Side-Chain Preferences of a Nanobody Interface with the Flagellar Chaperone FliS

The surface covered by the nanobody was a largely helical face of the flagellar secretion chaperone FliS from Paenibacillaceae, where hydrophobic side chains lay among acidic and polar ones. Structures and binding effects alike were predicted by computation, and none was measured in an experiment.

Target sequence, possibly a single domain: MIYSPYQKYQQAQAQTASKSKLLIMLYDGAIRFVKAGIEGIEERNYEKANNNLCKAQAIIHELISSLNFDYPISKELLTMYEYMLHCLIESNIRKNKEKAEEALEYIVDLRETWMQVTKMPGAVGEA

Starting nanobody: EVQLVESGGGVVQPGGSLRLSCVASRITVSSVTMAWYRQTPGNQRDWLATIFRPGFTLYADSVKGRFTVSRDNAKNTVYLQMNSLRPEDTALYYCRDNSRGYWGQGTLVTVSS

Folding the sequences together gives this model.
Amino acid sequence: MIYSPYQKYQQAQAQTASKSKLLIMLYDGAIRFVKAGIEGIEERNYEKANNNLCKAQAIIHELISSLNFDYPISKELLTMYEYMLHCLIESNIRKNKEKAEEALEYIVDLRETWMQVTKMPGAVGEA
Amino acid sequence: EVQLVESGGGVVQPGGSLRLSCVASRITVSSVTMAWYRQTPGNQRDWLATIFRPGFTLYADSVKGRFTVSRDNAKNTVYLQMNSLRPEDTALYYCRDNSRGYWGQGTLVTVSS
């Protein structure tokens, strides 16, 4: 797991923001890194692709560590997060943007799900 | 523009079953992520279930084991099979194209003892 300026940014926001906003910010960060990784693949800039896809993976690991397993949904979210990691790793190894695009779809759709609900008990970090 | 039309709502006794349908136009349901939500008057909207493009499903804990989301690509329709219904399941049920943000108009389910 990579602790980074994103973690410091997250900490500062936590002083004034709800847990659901912090979760959305993690999704937004992952989305930006996956998109930049895809751009790297398209440009054949494999340093850019590797750096950004690894940062996206670090955020997915942070999402996993934030799961509260008192809620059954967290077990299914873990399965989904692990599949997304597989996709990002496969994309980076093969320089295959289609796998990164698949992971991106899951991240975007999960973000949209959480934006449309008022309660996210399994998706937010534990107290 | 995308249209989603829910149907299959009605009045049912506790322990009963209903199957909701969401017929889509201007999209292919197998090419987008589709979701079901519900809302009671004066209360917050609750997410229930999502079916992702490759067929992954995810359920809210409150309905896991009782509700099943599925789709029929030939009819361009997403279903919500609701079993073991309880009075607290009474709500207006919506389907949503989660990928593009379009909502249906809703279908009312009433579970009364």
């Amino acid at each position: 797991m990579i602790y980074s300026p994103y973690q410091k940014y997250q900490q500062a926001q936590a002083q004034t923001a709800s847990k659901s906003k912090l979760l959305i910010m993690l999704y937004d960060g992952a989305i930006r890194f996956v998109k930049a990784g895809i751009e790297g693949i398209e440009e054949r800039n494999y340093e850019k692709a590797n750096n950004n896809l690894c940062k996206a993976q670090a955020i997915i690991h942070e999402l996993i560590s934030s799961l509260n397993f008192d809620y059954p949904i967290s077990k299914e979210l873990l399965t989904m997060y692990e599949y997304m990691l597989h996709c990002l790793i496969e994309s980076n190894i093969r320089k295959n943007k289609e796998k990164a695009e698949e992971a991106l779809e899951y991240i975007v759709d999960l973000r949209e799900t959480w934006m449309q609900v008022t309660k996210m008990p399994g998706a937010v970090g534990e107290a | 523009e995308v249209q989603l039309v829910e149907s299959g709502g009605g009045v049912v006794q506790p322990g009963g079953s209903l199957r909701l349908s969401c017929v889509a136009s201007r999209i292919t349901v197998s090419s987008v992520t589709m979701a079901w939500y519900r809302q009671t008057p004066g209360n917050q909207r609750d997410w229930l279930a999502t079916i992702f493009r490759p067929g992954f499903t995810l359920y809210a804990d409150s309905v896991k084991g009782r509700f099943t989301v599925s789709r029929d690509n030939a009819k361009n329709t997403v279903y919500l099979q609701m079993n073991s219904l309880r009075p607290e399941d009474t709500a207006l049920y919506y389907c949503r194209d989660n990928s593009r943000g379009y909502w249906g108009q809703g279908t009312l389910v009433t579970v009364s003892s």

Residues were numbered sequentially along each chain, without an antibody numbering scheme. Initially, the binder's Trp47, Phe52 and Leu58 covered a hydrophobic patch that included Ile73, Met80 and Leu110 of FliS, while its Arg53, Lys64 and Arg96 formed salt bridges to target glutamates. Each step compared one mutation with the reference, the best design up to that point.

The first step, L58F in CDR2, greatly reduced predicted binding. Leu58 had rested against the target's Ile73, Glu76 and Met80, whereas the phenylalanine variant could not be placed reliably on FliS. The rigid ring was probably too bulky for the space.

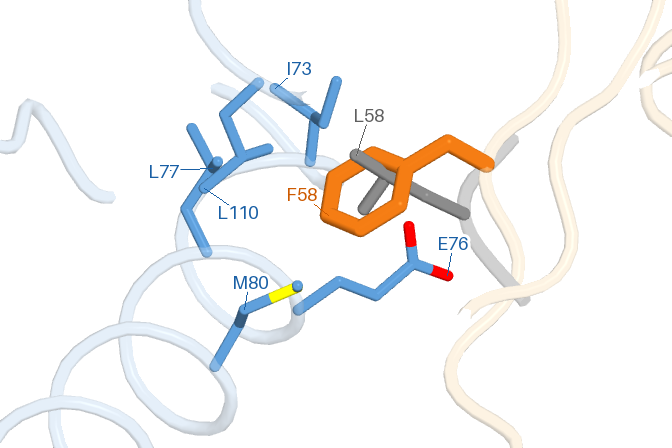
L58F near target Ile73, Glu76, Leu77 and Met80, with the old side chain gray, the new one orange and target residues blue. Throughout, dashed lines are the polar contacts of just the one model drawn; a bond that most other predictions lack is treated as absent in the text.

With R96K in CDR3, predicted binding was essentially unchanged. Lysine kept the salt bridge that arginine had made to the target's Glu112, suggesting that either positive group could serve. Arg96 stayed in the reference.

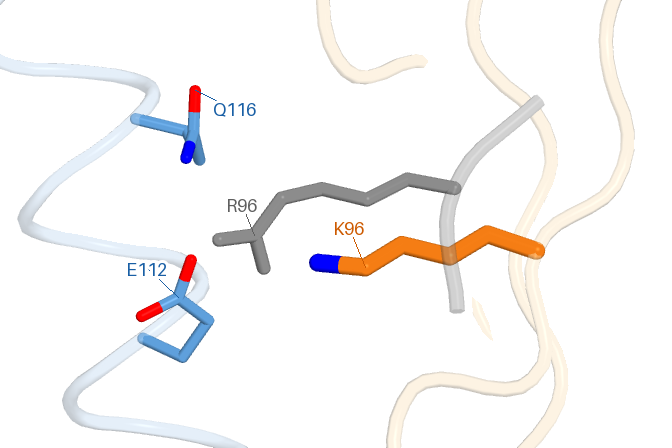
R96K beside target Glu112 and Gln116.

N98Y, also in CDR3, came out far behind in the prediction. Asn98 had only grazed Asp109, Glu112 and Thr113 of FliS, yet tyrosine left the complex without a dependable model. Light contact did not necessarily mean room for a large ring.

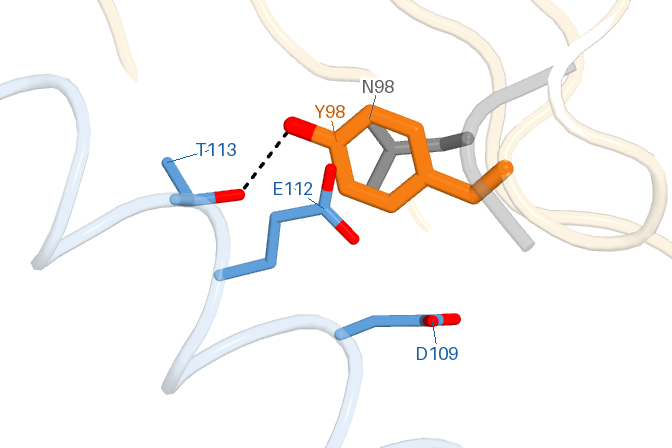
N98Y with target Asp109, Glu112 and Thr113.

Predicted affinity decreased sharply with T33Y in CDR1. Thr33 had lain against the target's Asp109 and hydrogen-bonded to it, and the variant's position on FliS was uncertain. Tyrosine also carries a hydroxyl, but presumably held it too far out to replace that short-range bond.

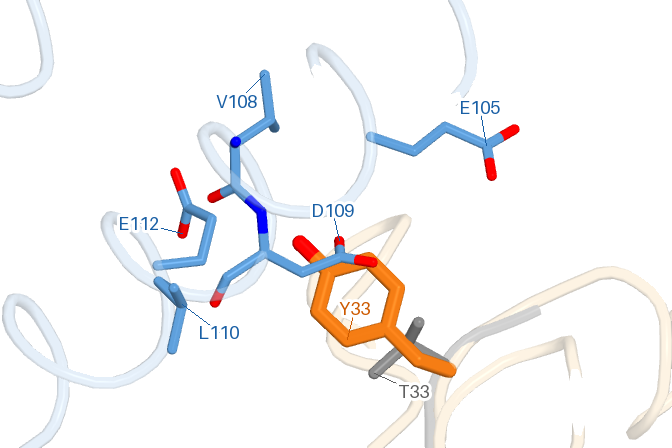
T33Y, overlaid on the earlier design's pose, near target Glu105, Asp109 and Leu110.

L58I came out about level with the reference in the prediction. Isoleucine contacted the target's Ile73 and Thr113, giving up Glu76 and Met80, and the binder shifted. Its Tyr37 gained a hydrogen bond to Gln116 of FliS, while its Asp61 lost one to the Ile73 backbone. These and other exchanges apparently balanced, and leucine was retained.

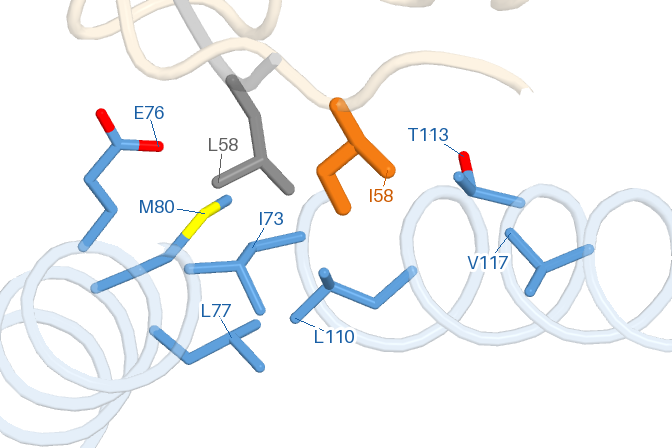
L58I among target Ile73, Glu76, Met80 and Thr113.

The predicted effect of F52D in CDR2 was strongly negative. Phe52 had covered Met80, Tyr106 and Leu110 of FliS, and with aspartate no convincing arrangement emerged. A short, charged side chain would leave this hydrophobic patch poorly covered and bring negative charge near the target's Asp109.

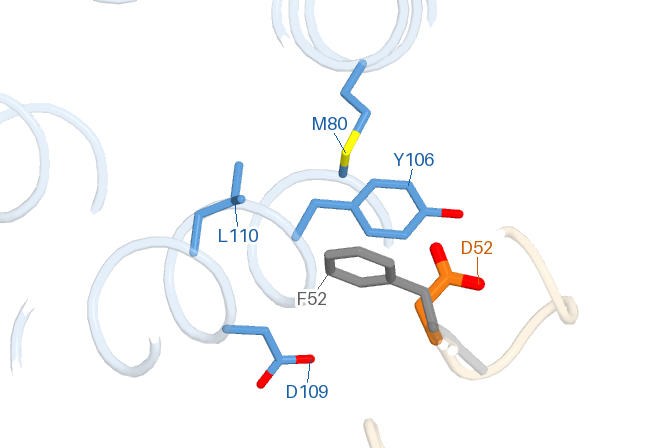
F52D, superimposed on the earlier pose, with target Met80, Tyr106, Asp109 and Leu110.

Y59I in CDR2 improved predicted binding and became the reference. Both tyrosine and isoleucine only brushed the target's Ile73 and Glu76, so direct contacts did not explain the gain. The binder's Trp47 newly touched Trp114 of FliS, which hinted at an indirect effect on how the nanobody sat.

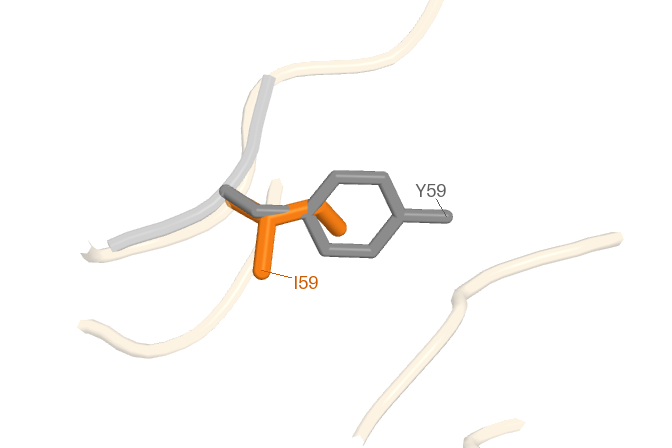
Y59I, with no target residue close enough to be drawn.

L58F was then repeated in the Ile59 background, and predicted affinity again decreased steeply. Leucine had now been nestled against Glu76, Leu77 and Met80 of FliS, while phenylalanine once more gave no trustworthy complex. The neighbouring mutation had seemingly made no room for a ring.

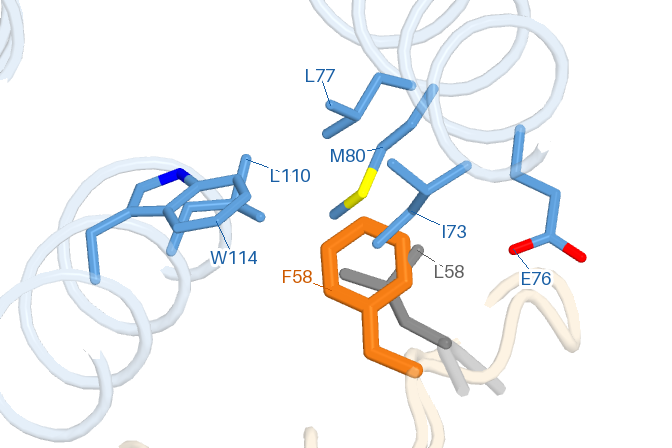
L58F with target Glu76, Leu77, Met80 and Trp114.

The T50N variant, altered in CDR2, was expected to be a stronger binder and was carried forward. Thr50 had scarcely reached the target's Thr113, whereas asparagine hydrogen-bonded to it, probably because its amide extended slightly farther. The binder's Trp47 exchanged target Trp114 for Val117, and its Trp103 lost contact with target Gln116.

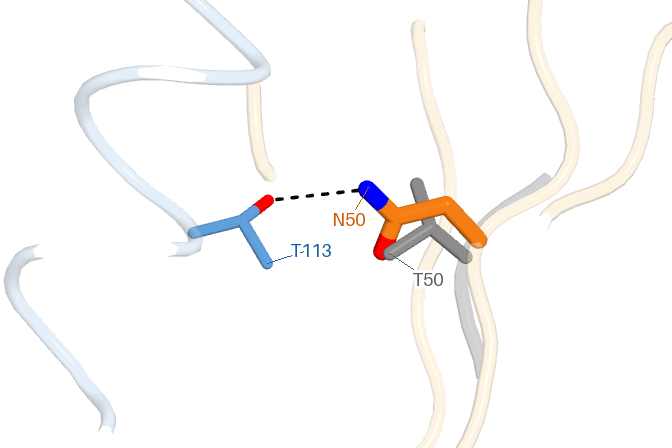
T50N next to target Thr113.

R53K in CDR2 made no appreciable difference to predicted affinity. The salt bridge to Glu105 of FliS survived, and the binder's Asn98 gained a hydrogen bond to target Thr113 without evident benefit. Either basic residue seemed adequate, and arginine remained.

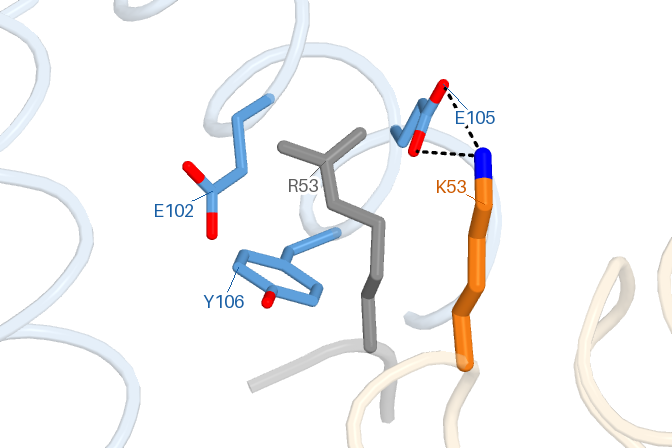
R53K near target Glu102, Glu105 and Tyr106.

Predicted affinity increased with R96Y, which joined Ile59 and Asn50 in the reference. In place of arginine's salt bridge to target Glu112, tyrosine hydrogen-bonded to Glu112, Gln116 and the Gly125 backbone and lay against those same residues. The binder's Gln44 and Arg45 also engaged target Lys119, and its Phe56 reached target Tyr106. A ring with a polar tip appeared to offer more here than a charge, by linking the FliS helix to the loop beyond it.

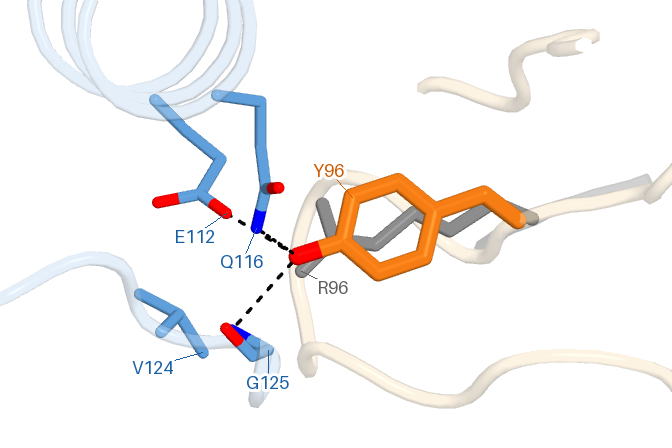
R96Y with target Glu112, Gln116, Val124 and Gly125.

For G101D in CDR3, the predicted effect was negative. Gly101 had skimmed the target loop from Val124 to Glu126, while aspartate placed a like charge near target Glu112. The hydrogen bonds from binder Tyr96 to the Gly125 backbone and from binder Arg45 to target Lys119 were lost. Repulsion, perhaps with crowding, was a plausible cause.

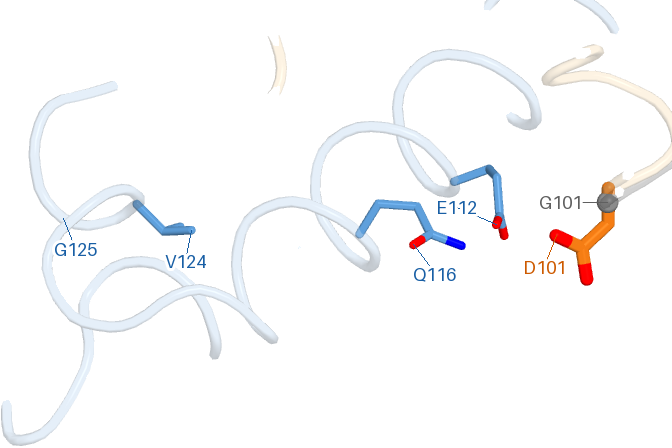
G101D near target Glu112, Gln116, Val124 and Gly125.

F52Q reduced predicted binding by a wide margin. In this reference Phe52 had pressed against the target's Met80, Asp109 and Leu110, and the glutamine variant had no well-defined placement. Because glutamine is neutral, the loss pointed to a need for hydrophobic surface, beyond simply avoiding negative charge.

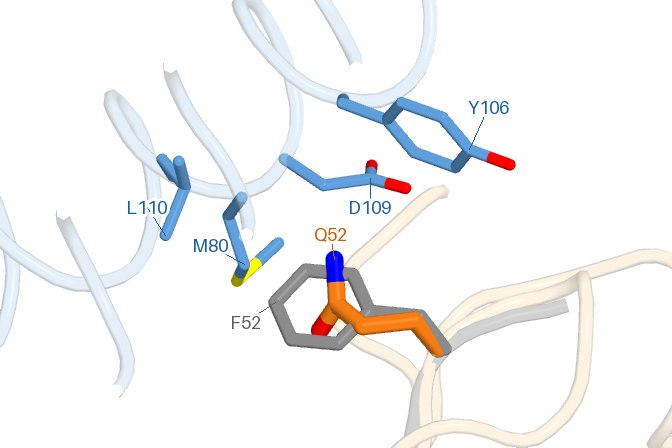
F52Q, laid over the earlier pose, with target Met80, Tyr106, Asp109 and Leu110.

I59V left predicted binding much as it was. Ile59 had made only glancing contact with target Ile73, and Val59 formed a hydrogen bond through its backbone to target Glu76. The two branched side chains seemed interchangeable at this peripheral position, and isoleucine was kept.

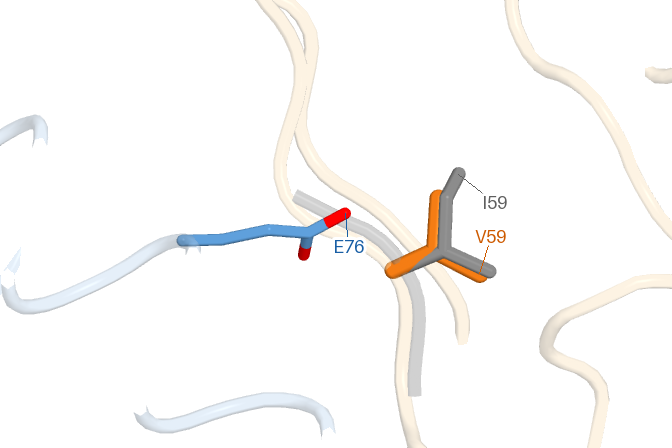
I59V beside target Glu76.

N50H was expected to be a much weaker binder. Histidine preserved the hydrogen bond to Thr113 of FliS, but the binder's Gln44 and Arg45 lost target Lys119, and its Phe52 lost target Asp109. New contacts with the target's Thr79, Tyr83 and Gln116 did not compensate. The larger ring may have disturbed the surrounding fit, although the contacts did not fully explain so large a drop.

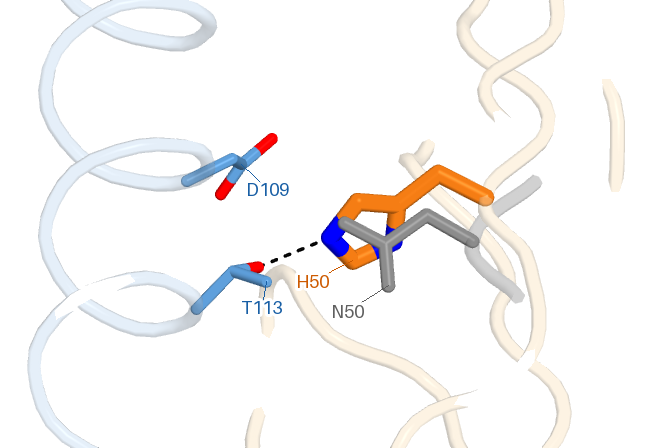
N50H with target Asp109 and Thr113.

With F52E, predicted affinity decreased drastically. The phenylalanine's contacts with target Met80, Asp109 and Leu110 gave way to a complex that could not be modelled with confidence. Although longer than aspartate, glutamate likely posed the same problem of a charge on a hydrophobic patch.

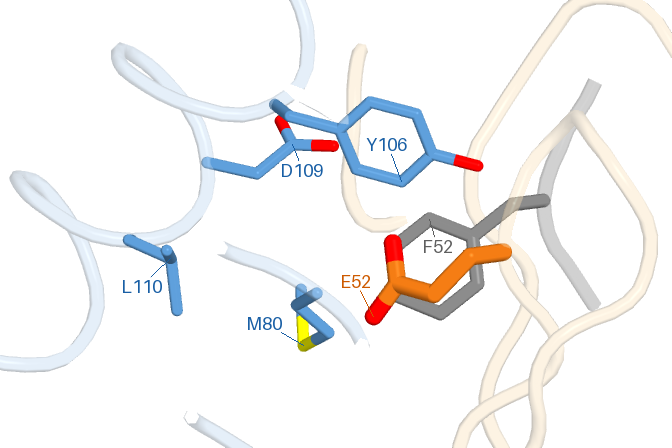
F52E among target Met80, Tyr106, Asp109 and Leu110.

L58D also fell far behind in the prediction. Leucine had fitted against Ile73, Glu76 and Leu77 of FliS, and no reliable binding mode was found with aspartate. Its carboxylate would have removed hydrophobic contact and faced the target's acidic Glu76.

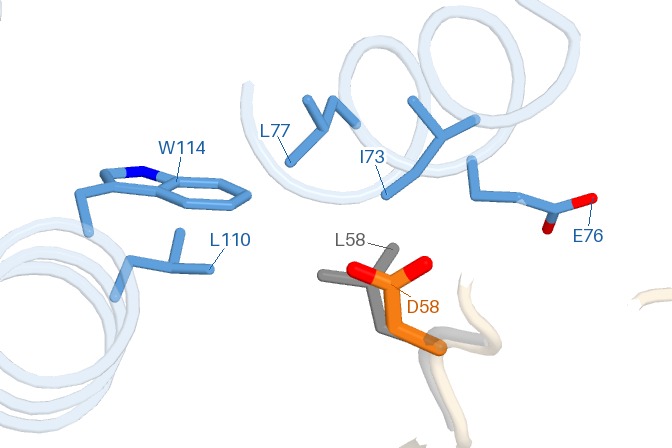
L58D, overlaid on the earlier pose, with target Ile73, Glu76 and Leu77.

F52W reduced predicted binding, though less than the polar replacements had. Tryptophan kept the target's Met80 and Leu110, gave up Asp109 and reached Met84 and Tyr106. Elsewhere, binder Tyr96 lost its hydrogen bond to the Gly125 backbone and binder Phe56 parted from target Tyr106. The larger ring probably suited the chemistry of the patch but displaced other parts of the interface.

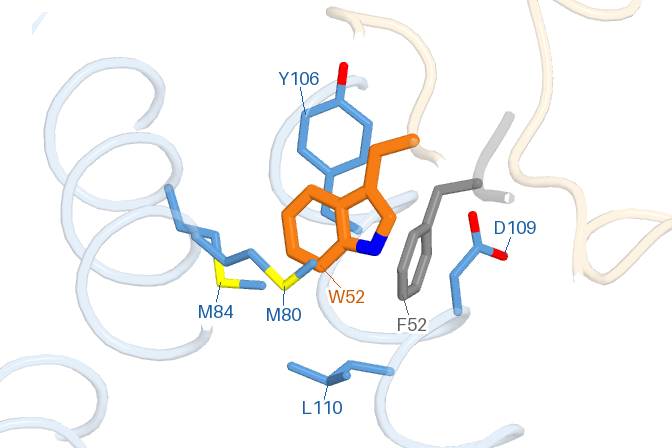
F52W with target Met80, Met84, Tyr106 and Leu110.

The predicted effect of Y96N was severely negative. Tyrosine had engaged Glu112, Gln116 and Gly125 of FliS, whereas asparagine made no lasting target contact, and the binder's Gln44 and Arg45 released target Lys119. Asparagine was probably too short to cross a gap that arginine, lysine and tyrosine had all spanned.

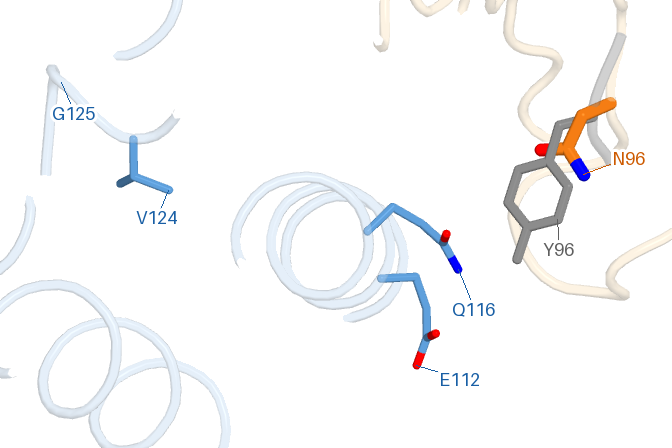
Y96N near target Glu112, Gln116, Val124 and Gly125.

The best design overall carried T50N, Y59I and R96Y. It came out far ahead of the starting nanobody in the prediction, and its interface was modelled with confidence.

Final nanobody: EVQLVESGGGVVQPGGSLRLSCVASRITVSSVTMAWYRQTPGNQRDWLANIFRPGFTLIADSVKGRFTVSRDNAKNTVYLQMNSLRPEDTALYYCYDNSRGYWGQGTLVTVSS

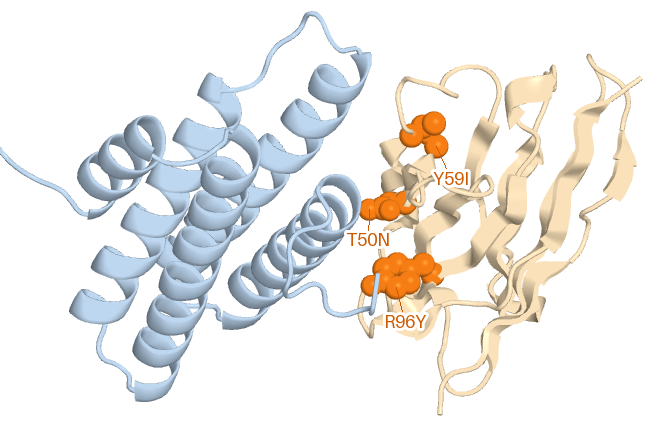
The final complex, with FliS pale blue, the nanobody pale orange and side chains that differ from the start as orange spheres.

Taken together, the predictions favored closely fitting hydrophobic side chains over the target's Ile73, Leu77, Met80 and Leu110: phenylalanine at binder position 52, and leucine or isoleucine at 58. Around that core they favored compact polar residues, with Thr33 facing target Asp109 and Asn50 facing target Thr113. Binder position 96 needed reach, best supplied by a tyrosine joining Glu112, Gln116 and Gly125 of FliS. Either arginine or lysine served at position 53 opposite target Glu105, and isoleucine or valine suited position 59. The binder's Trp47, Asp61 and Lys64 also contributed contacts, but were never varied.

The predictions disfavored polar or acidic replacements in the hydrophobic core, an aspartate at binder position 101 near the target's Glu112, and a short side chain at 96. They also weighed against the larger rings tried at positions 33, 50, 52, 58 and 98, where the surface of FliS appeared to leave little room to spare.